# Antibody Fv substitutions against a DUF4286 family protein

The target was a DUF4286 family protein from Lewinellaceae. Its site consisted mainly of two helical segments, with neighbouring loop and strand residues.

Target sequence: MLIYNVTSKIDHRIHAEWLKWMERAYLPAVMETGTVERYQLTRLLGVDETDGPTYALLLTFNSRLVFNIYQEKHLLSNQKAIKDRWGDSVLSFPSMLDVVLKG

Starting Fv: VH: QVQLQQSGPRLVRPSQTLSLTCAISGDSISAKYSFWSWIRQSPSRGLEWLGRTYYLSYWQDDYAVSVKSRITVNPDTSRNQFTLQLNSVTPEDTALYYCARLQVSDEESVHGFDYWGQGTLVTVSS VL: QSALTQPASVSGSPGQSITISCTGTSSDVEDLDEVSWYQQHPDKAPKVLLYEVSKRPSGVSSRFSGSKSGNTASLTISGLQAEDQADYHCSSDDDDQKTVFGGGTKLTVL

Backbone model:
């Protein structure tokens, strides 16, 4: 099981619109790829929000094989959808997490 | 309990299309995380993965770079089978062709190719 | 030319242990975390022995074990038996989701 995390700093001026777009457009399209088992969109607590909040989008994949399908077929177009809509108002840092233990 | 039964012609002329069928019993072709592949074997190249089809929200496919311009793998849900079509064949396409299942379990394991068809020796010759 | 290199042949006597290597030869085959091993008897389809380096499907003897170190995966057959005489293939996924097979190893039991 693999988690693809995208940590994003969201400009406060677009924050409310970005959340609605994530719920109503972006995440439904991500789930329509058939590769993502589940997502969690979380807000980082205890960080400086002077220039806007920080969110972590956690996408869970069943295996590396299924993530590789997402990466090859869907990742770039999904990144482009964010960049085309929001430009520099959303700044993102991806990371890949392997689930070593779970309870 | 899963069985893969191959069928199709064993002799194909150069420049024609090689077509093979793999019928599935004991599993559904649209089963989540079941990947239906074609693999061929020759003395000069050994085992060679060609491509796959699978259902993840919609039918998707992937092909080996070496054959990508000539290959199609198609599901047929009504007959629970999938096909290989390889266009513009040459004698270099002479091989023993297998269909096979690769499965990813809900416990994150990629189990390898656990079920194989019986093999079809296809000769490409004038 | 395969991105996975295996010795062309190995041999051993009944009761011995033998090891077959599978080495990544390109940057496209990096970690070998999803190496599978297949046994193929003459005129038969391959049969999966191991997946994810060392995991055995139900019904595969514990005489078959797997490991990896660096860019090399190994299949070890302990207590060699006449029935183990076959071809052995390794496979791995590369970074772009394609399956790659090694060239195969013929095991002869003397």
């Amino acid at each position: 099981m693999l988690i693809y995390n995208v940590t994003s700093k969201i400009d406060h001026r677009i924050h409310a619109e970005w959340l609605k777009w994530m719920e109503r457009a972006y995440l439904p399209a991500v789930m329509e790829t058939g590769t993502v088992e589940r997502y969690q969109l979380t807000r980082l607590l205890g960080v400086d929000e002077t220039d806007g909040p920080t969110y972590a989008l956690l996408l869970t994949f069943n295996s590396r094989l299924v993530f590789n399908i997402y990466q090859e077929k869907h990742l770039l177009s999904n990144q482009k959808a964010i960049k085309d809509r929001w430009g520099d108002s959303v700044l993102s840092f991806p990371s890949m997490l392997d689930v070593v233990l779970k309870g | 309990q899963v069985q893969l039964q191959q069928s199709g012609p064993r002799l194909v002329r150069p420049s024609q299309t090689l077509s093979l069928t793999c019928a599935i019993s004991g599993d559904s072709i649209s089963a989540k995380y079941s990947f239906w592949s074609w693999i061929r074997q020759s003395p000069s190249r050994g085992l060679e993965w060609l491509g796959r089809t699978y259902y993840l929200s919609y039918w998707q496919d992937d092909y080996a770079v070496s054959v990508k311009s000539r290959i199609t793998v198609n599901p047929d849900t009504s007959r629970n089978q999938f096909t290989l079509q390889l266009n513009s064949v040459t004698p270099e396409d002479t091989a023993l062709y297998y269909c096979a299942r690769l499965q990813v379990s809900d416990e994150e394991s990629v189990h390898g190719f656990d079920y194989w068809g019986q093999g079809t020796l296809v000769t490409v010759s004038s | 030319q395969s991105a996975l290199t295996q010795p062309a042949s190995v041999s051993g006597s009944p009761g011995q242990s033998i090891t077959i290597s599978c080495t990544g030869t390109s940057s496209d085959v990096e970690d070998l975390d999803e190496v599978s091993w297949y046994q193929q008897h003459p005129d038969k389809a391959p049969k999966v022995l191991l997946y994810e380096v060392s995991k055995r499907p139900s019904g595969v003897s514990s005489r078959f074990s797997g490991s990896k170190s660096g860019n090399t995966a190994s299949l070890t057959i302990s207590g060699l038996q006449a029935e183990d005489q076959a071809d052995y293939h390794c496979s791995s996924d590369d970074d772009d989701q394609k399956t790659v097979f090694g060239g195969g190893t013929k095991l002869t039991v003397l």

Every structure was computed, and every binding outcome was inferred from those models rather than measured. Numbering runs sequentially along each chain, not by an antibody scheme.

## Round 1: heavy-chain Y54W + light-chain D96W + Q97N

Predicted affinity decreased sharply, and the starting design stayed the baseline. Heavy-chain Y54 had rested on target I69, while light-chain Q97 had hydrogen-bonded to target E72 and the I69 backbone. The variant could not be placed reliably, so crowding by the tryptophans was only a possible explanation.

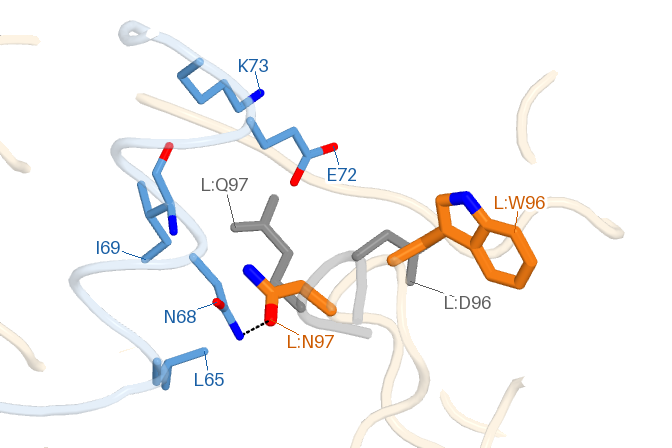
Light-chain Q97N + D96W near target N68, I69 and E72, with old side chains gray, new ones orange and target residues blue. Only one of the repeated predictions is pictured each time, with dashes for its possible hydrogen bonds; a bond that most other predictions lack is treated as absent in the text.

## Round 2: heavy-chain Q60D + light-chain D94T + D95T

A large predicted gain made this the baseline. Heavy-chain Q60 had only grazed the target, whereas D60 formed a salt bridge with target K73. Heavy-chain L56 also gained contact with target I69, although heavy-chain K32 lost its bridge to target E37. Both light-chain threonines stayed peripheral. The new charge pair plausibly helped, as might removing acids near target E72.

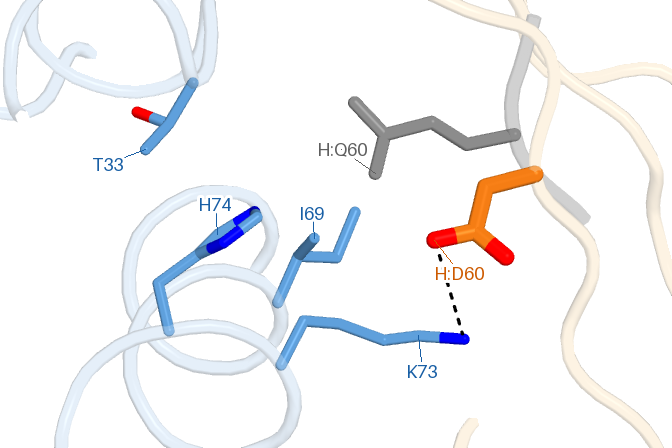
Heavy-chain Q60D beside target T33, I69, K73 and H74.

## Round 3: heavy-chain E108D + light-chain T95I

Predicted affinity was essentially unchanged, and the baseline stood. The shorter heavy-chain D108 kept the salt bridge to target K102 but lost packing against M1 and N62. Light-chain I95 settled against target N68. These changes either mattered little or cancelled.

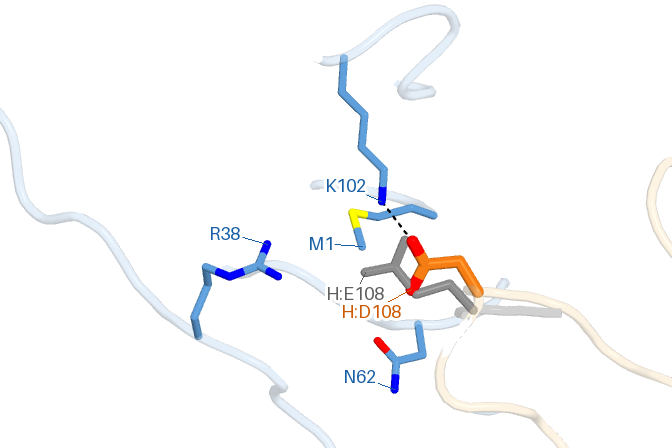
Heavy-chain E108D with target M1, N62 and K102.

## Round 4: heavy-chain Y33G + E108D + light-chain E34D

These substitutions were predicted to be harmless but were not kept. Heavy-chain G33 gave up the tyrosine's contacts with target E37 and V66, and heavy-chain D108 disengaged. Light-chain D34 still lay against target R64, without the glutamate's hydrogen bonds to the target backbone. New contacts, including heavy-chain F35 against target V66, may have compensated.

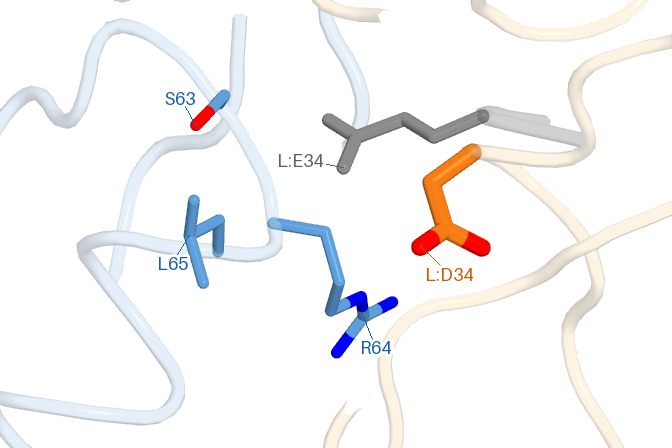
Light-chain E34D near target S63, R64 and L65.

## Round 5: heavy-chain Q103N + light-chain Q97V

Predicted affinity increased, and both substitutions were carried forward. Light-chain Q97 had no stable contact in the baseline, whereas V97 nestled against target N68, I69 and E72. Heavy-chain position 103 stayed off the target. A compact hydrophobic group beside target I69 was the likelier cause, though it was not tested alone.

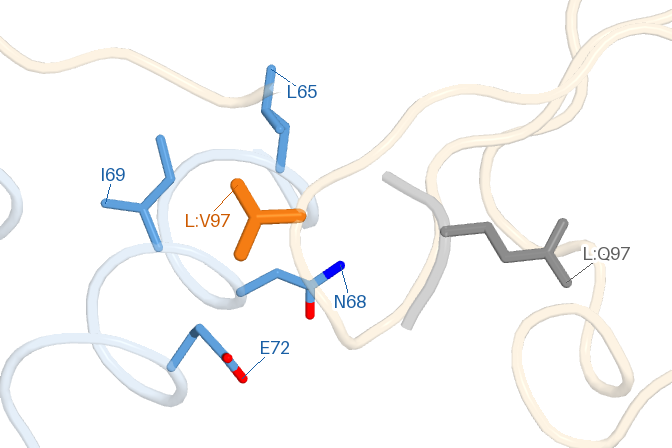
Light-chain Q97V near target N68, I69 and E72, with the old binder superimposed on the new pose.

## Round 6: heavy-chain S105A + E108D

The pair was predicted to be neutral, leaving the baseline in place. Heavy-chain position 105 hydrogen-bonded to target N62 through its backbone, which alanine preserved. Neither acid at heavy-chain position 108 held a lasting contact.

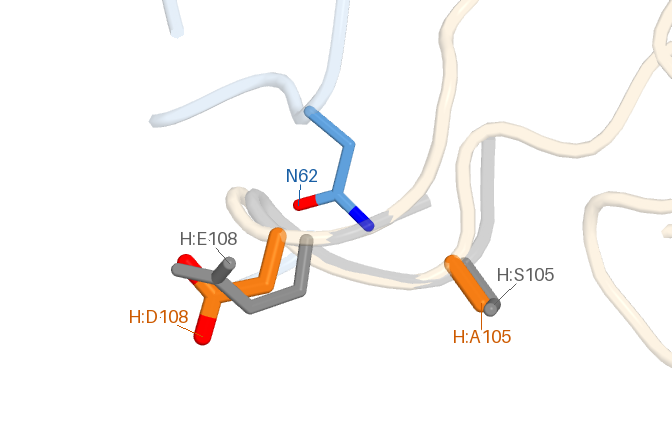
Heavy-chain S105A + E108D with target N62.

## Round 7: heavy-chain D60P + light-chain D33I + V97T

This variant was expected to be a much weaker binder and was dropped. Heavy-chain P60 lost the salt bridge to target K73, and light-chain I33 lost the one to target R64. Light-chain T97 kept valine's packing partners but brought a hydroxyl among them. Lost charge pairing and added polarity could both have contributed.

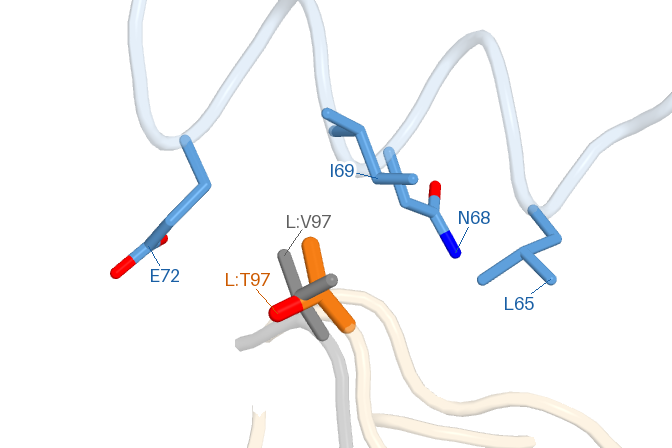
Light-chain V97T beside target N68, I69 and E72.

## Round 8: heavy-chain D60Q + light-chain D93E + V97Q

A large predicted loss left the baseline unchanged. Heavy-chain Q60 offered target K73 a hydrogen bond in place of a salt bridge. Light-chain E93 still touched target L65, and light-chain Q97 retained the packing while adding a hydrogen bond to the target N68 backbone. Hydrogen bonds apparently could not replace the charge and hydrophobicity removed.

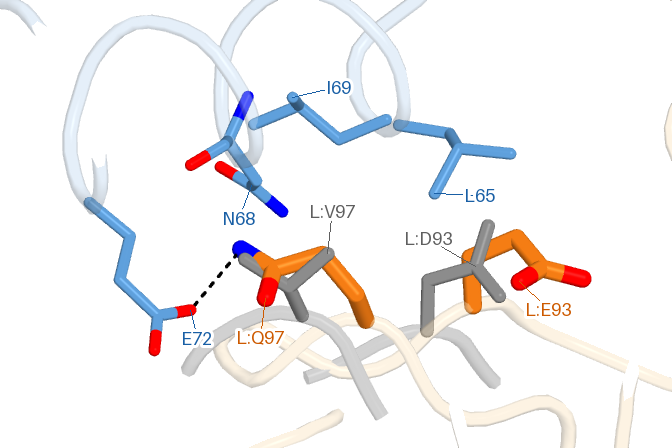
Light-chain V97Q + D93E near target L65, N68, I69 and E72.

## Round 9: heavy-chain H111Q + light-chain D93S + T95N

Predicted affinity was lower, so the set was discarded. Light-chain S93 only brushed target L65, where D93 had packed; the other two positions were marginal throughout. Heavy-chain F35 lost target L65, and heavy-chain Y54 and L56 lost target I69. Poorer coverage of this hydrophobic patch may have outweighed new contacts from heavy-chain V104.

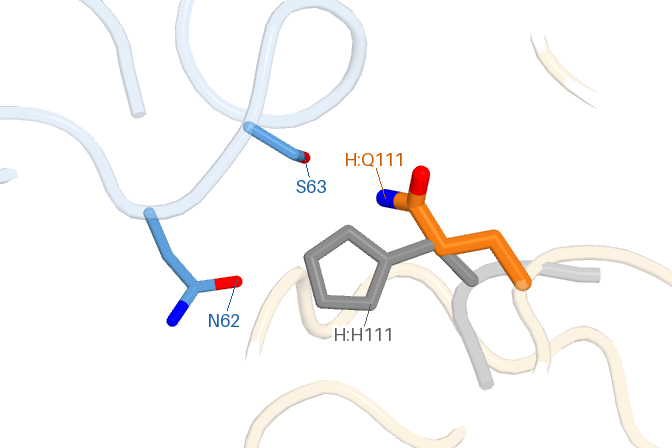
Heavy-chain H111Q with target N62 and S63.

## Round 10: heavy-chain S57R + E107R + light-chain D96T

Predicted affinity held level, and nothing was adopted. Heavy-chain R57 traded hydrogen bonds to the target backbone for a salt bridge with target E32. Heavy-chain R107 lost the glutamate's contacts with target M1 and K102, and light-chain T96 made no lasting contact. One bridge gained may have offset one lost.

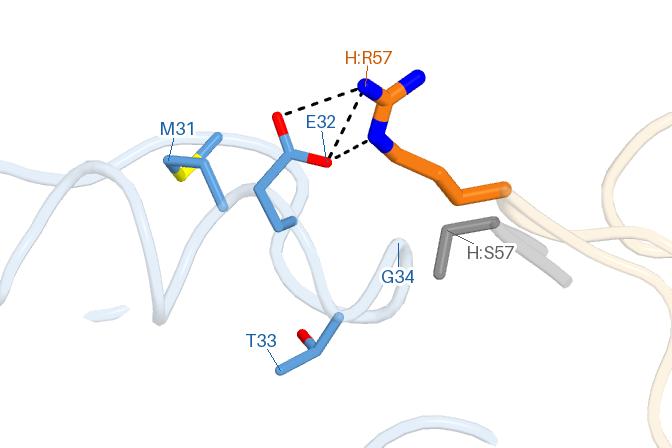
Heavy-chain S57R beside target E32, T33 and G34.

## Round 11: heavy-chain K32A + Y58H + light-chain T94H

The combination was predicted to be harmful and was set aside. Heavy-chain A32 no longer reached target G34, heavy-chain H58 only skimmed target H74, and light-chain H94 lost the backbone hydrogen bond to target N68. With all three positions loosened, none could be singled out.

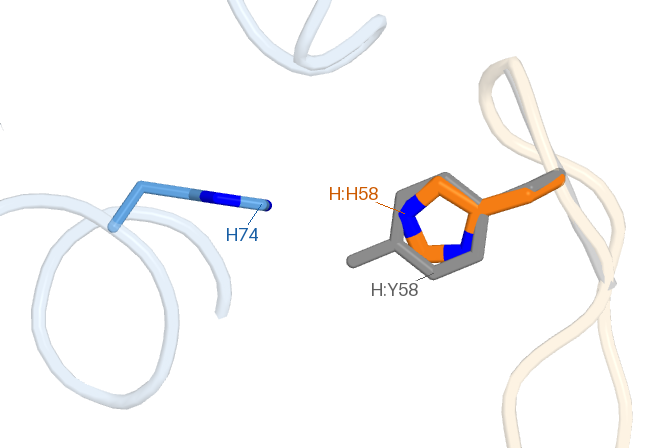
Heavy-chain Y58H next to target H74.

## Round 12: heavy-chain L56F + light-chain T95D + V97Q

Predicted affinity decreased greatly, and the baseline remained. Heavy-chain F56 added contacts with target T35 and V66, and light-chain Q97 kept valine's partners. Light-chain D95 stayed peripheral, but light-chain D33 lost its bridge to target R64. That loss, or the polar glutamine, may have outweighed the broader aromatic contact.

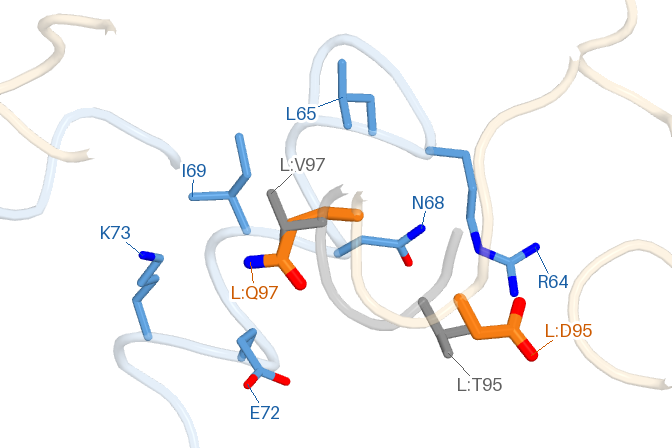
Light-chain V97Q + T95D near target R64, N68, I69 and E72.

## Round 13: heavy-chain S57G + L102I + light-chain E34D

This design was expected to be a stronger binder and became the baseline. Direct contacts did not explain why: heavy-chain G57 lost serine's hydrogen bonds, heavy-chain I102 sat clear of the target, and light-chain D34 still lay against target R64. An indirect effect was possible, since heavy-chain Y58 gained packing and a hydrogen bond at target T33, while heavy-chain F35 reached target V66.

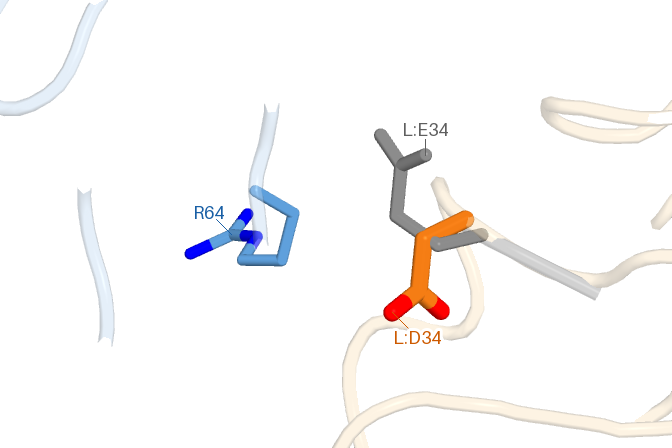
Light-chain E34D beside target R64.

## Round 14: heavy-chain Y33T + L56I + light-chain D31S

Predicted affinity was far lower, and the variant was dropped. Heavy-chain T33 lost target V66, heavy-chain I56 lost target I69, and light-chain S31 could not keep the salt bridge to target R64. Removing the tyrosine had been tolerated in round 4, which tentatively implicated the other two substitutions.

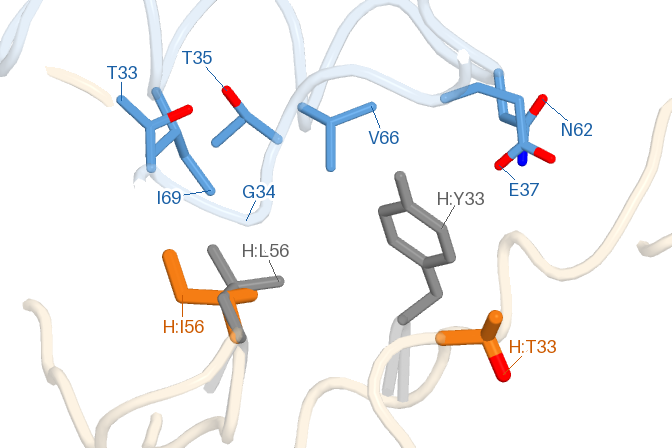
Heavy-chain L56I + Y33T near target G34, V66 and I69.

## Round 15: heavy-chain G57S + G112A + light-chain T99Y

There was no clear predicted gain or loss, so the baseline stood. Heavy-chain S57 regained hydrogen bonds to the backbone of target E32 and T33, while heavy-chain Y58 released target T33. The other two positions stayed off the target. The two arrangements seemed comparable, which cautioned against crediting glycine alone for round 13.

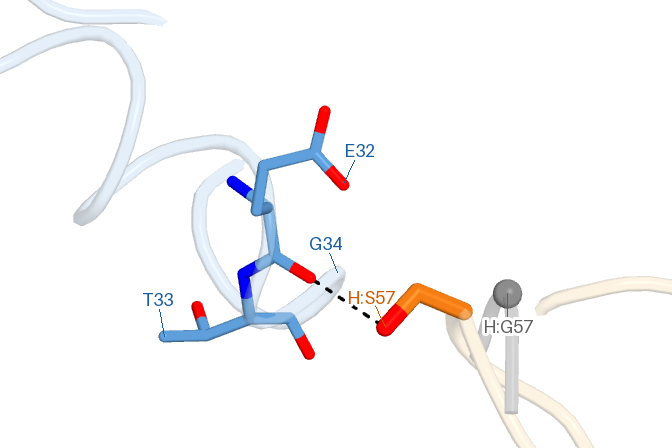
Heavy-chain G57S with target E32, T33 and G34.

## Final design

The best design came from round 13, with much higher predicted affinity than the start. It carried heavy-chain S57G + Q60D + L102I + Q103N and light-chain E34D + D94T + D95T + Q97V.

Final Fv: VH: QVQLQQSGPRLVRPSQTLSLTCAISGDSISAKYSFWSWIRQSPSRGLEWLGRTYYLGYWDDDYAVSVKSRITVNPDTSRNQFTLQLNSVTPEDTALYYCARINVSDEESVHGFDYWGQGTLVTVSS VL: QSALTQPASVSGSPGQSITISCTGTSSDVEDLDDVSWYQQHPDKAPKVLLYEVSKRPSGVSSRFSGSKSGNTASLTISGLQAEDQADYHCSSDTTDVKTVFGGGTKLTVL

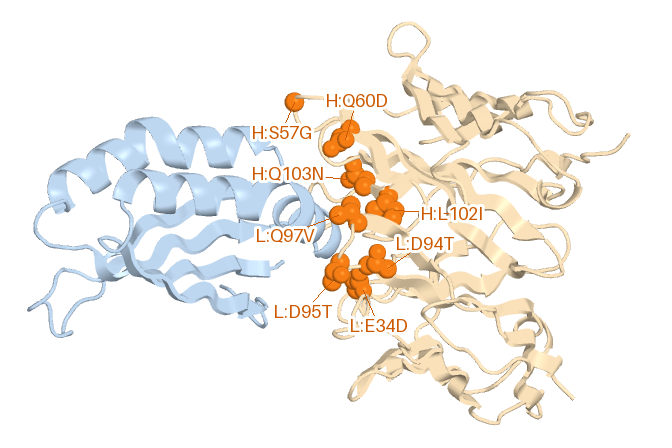
The final complex, with the target pale blue, the binder pale orange and side chains that differ from the start as orange spheres.

## What the target wants from a binder

The predictions favored a hydrophobic centre flanked by acids, although grouped substitutions left each residue's role an inference. Heavy-chain F35, Y54 and L56 and light-chain V97 covered the patch formed by target L65, V66 and I69. Heavy-chain D60 and D62 paired with target K73, and light-chain D31 and D33 with target R64. At the edges, heavy-chain Y58 spanned target T33 and H74, while heavy-chain positions 57, 105, 107 and 108 appeared tolerant of change.

The predictions disfavored combinations that broke the salt bridges to target R64 or K73, or replaced light-chain V97 with a polar residue. Sets that swapped heavy-chain L56 for an aromatic or beta-branched side chain also fared poorly. They favored keeping those aspartates, the leucine and the valine over simply adding contacts.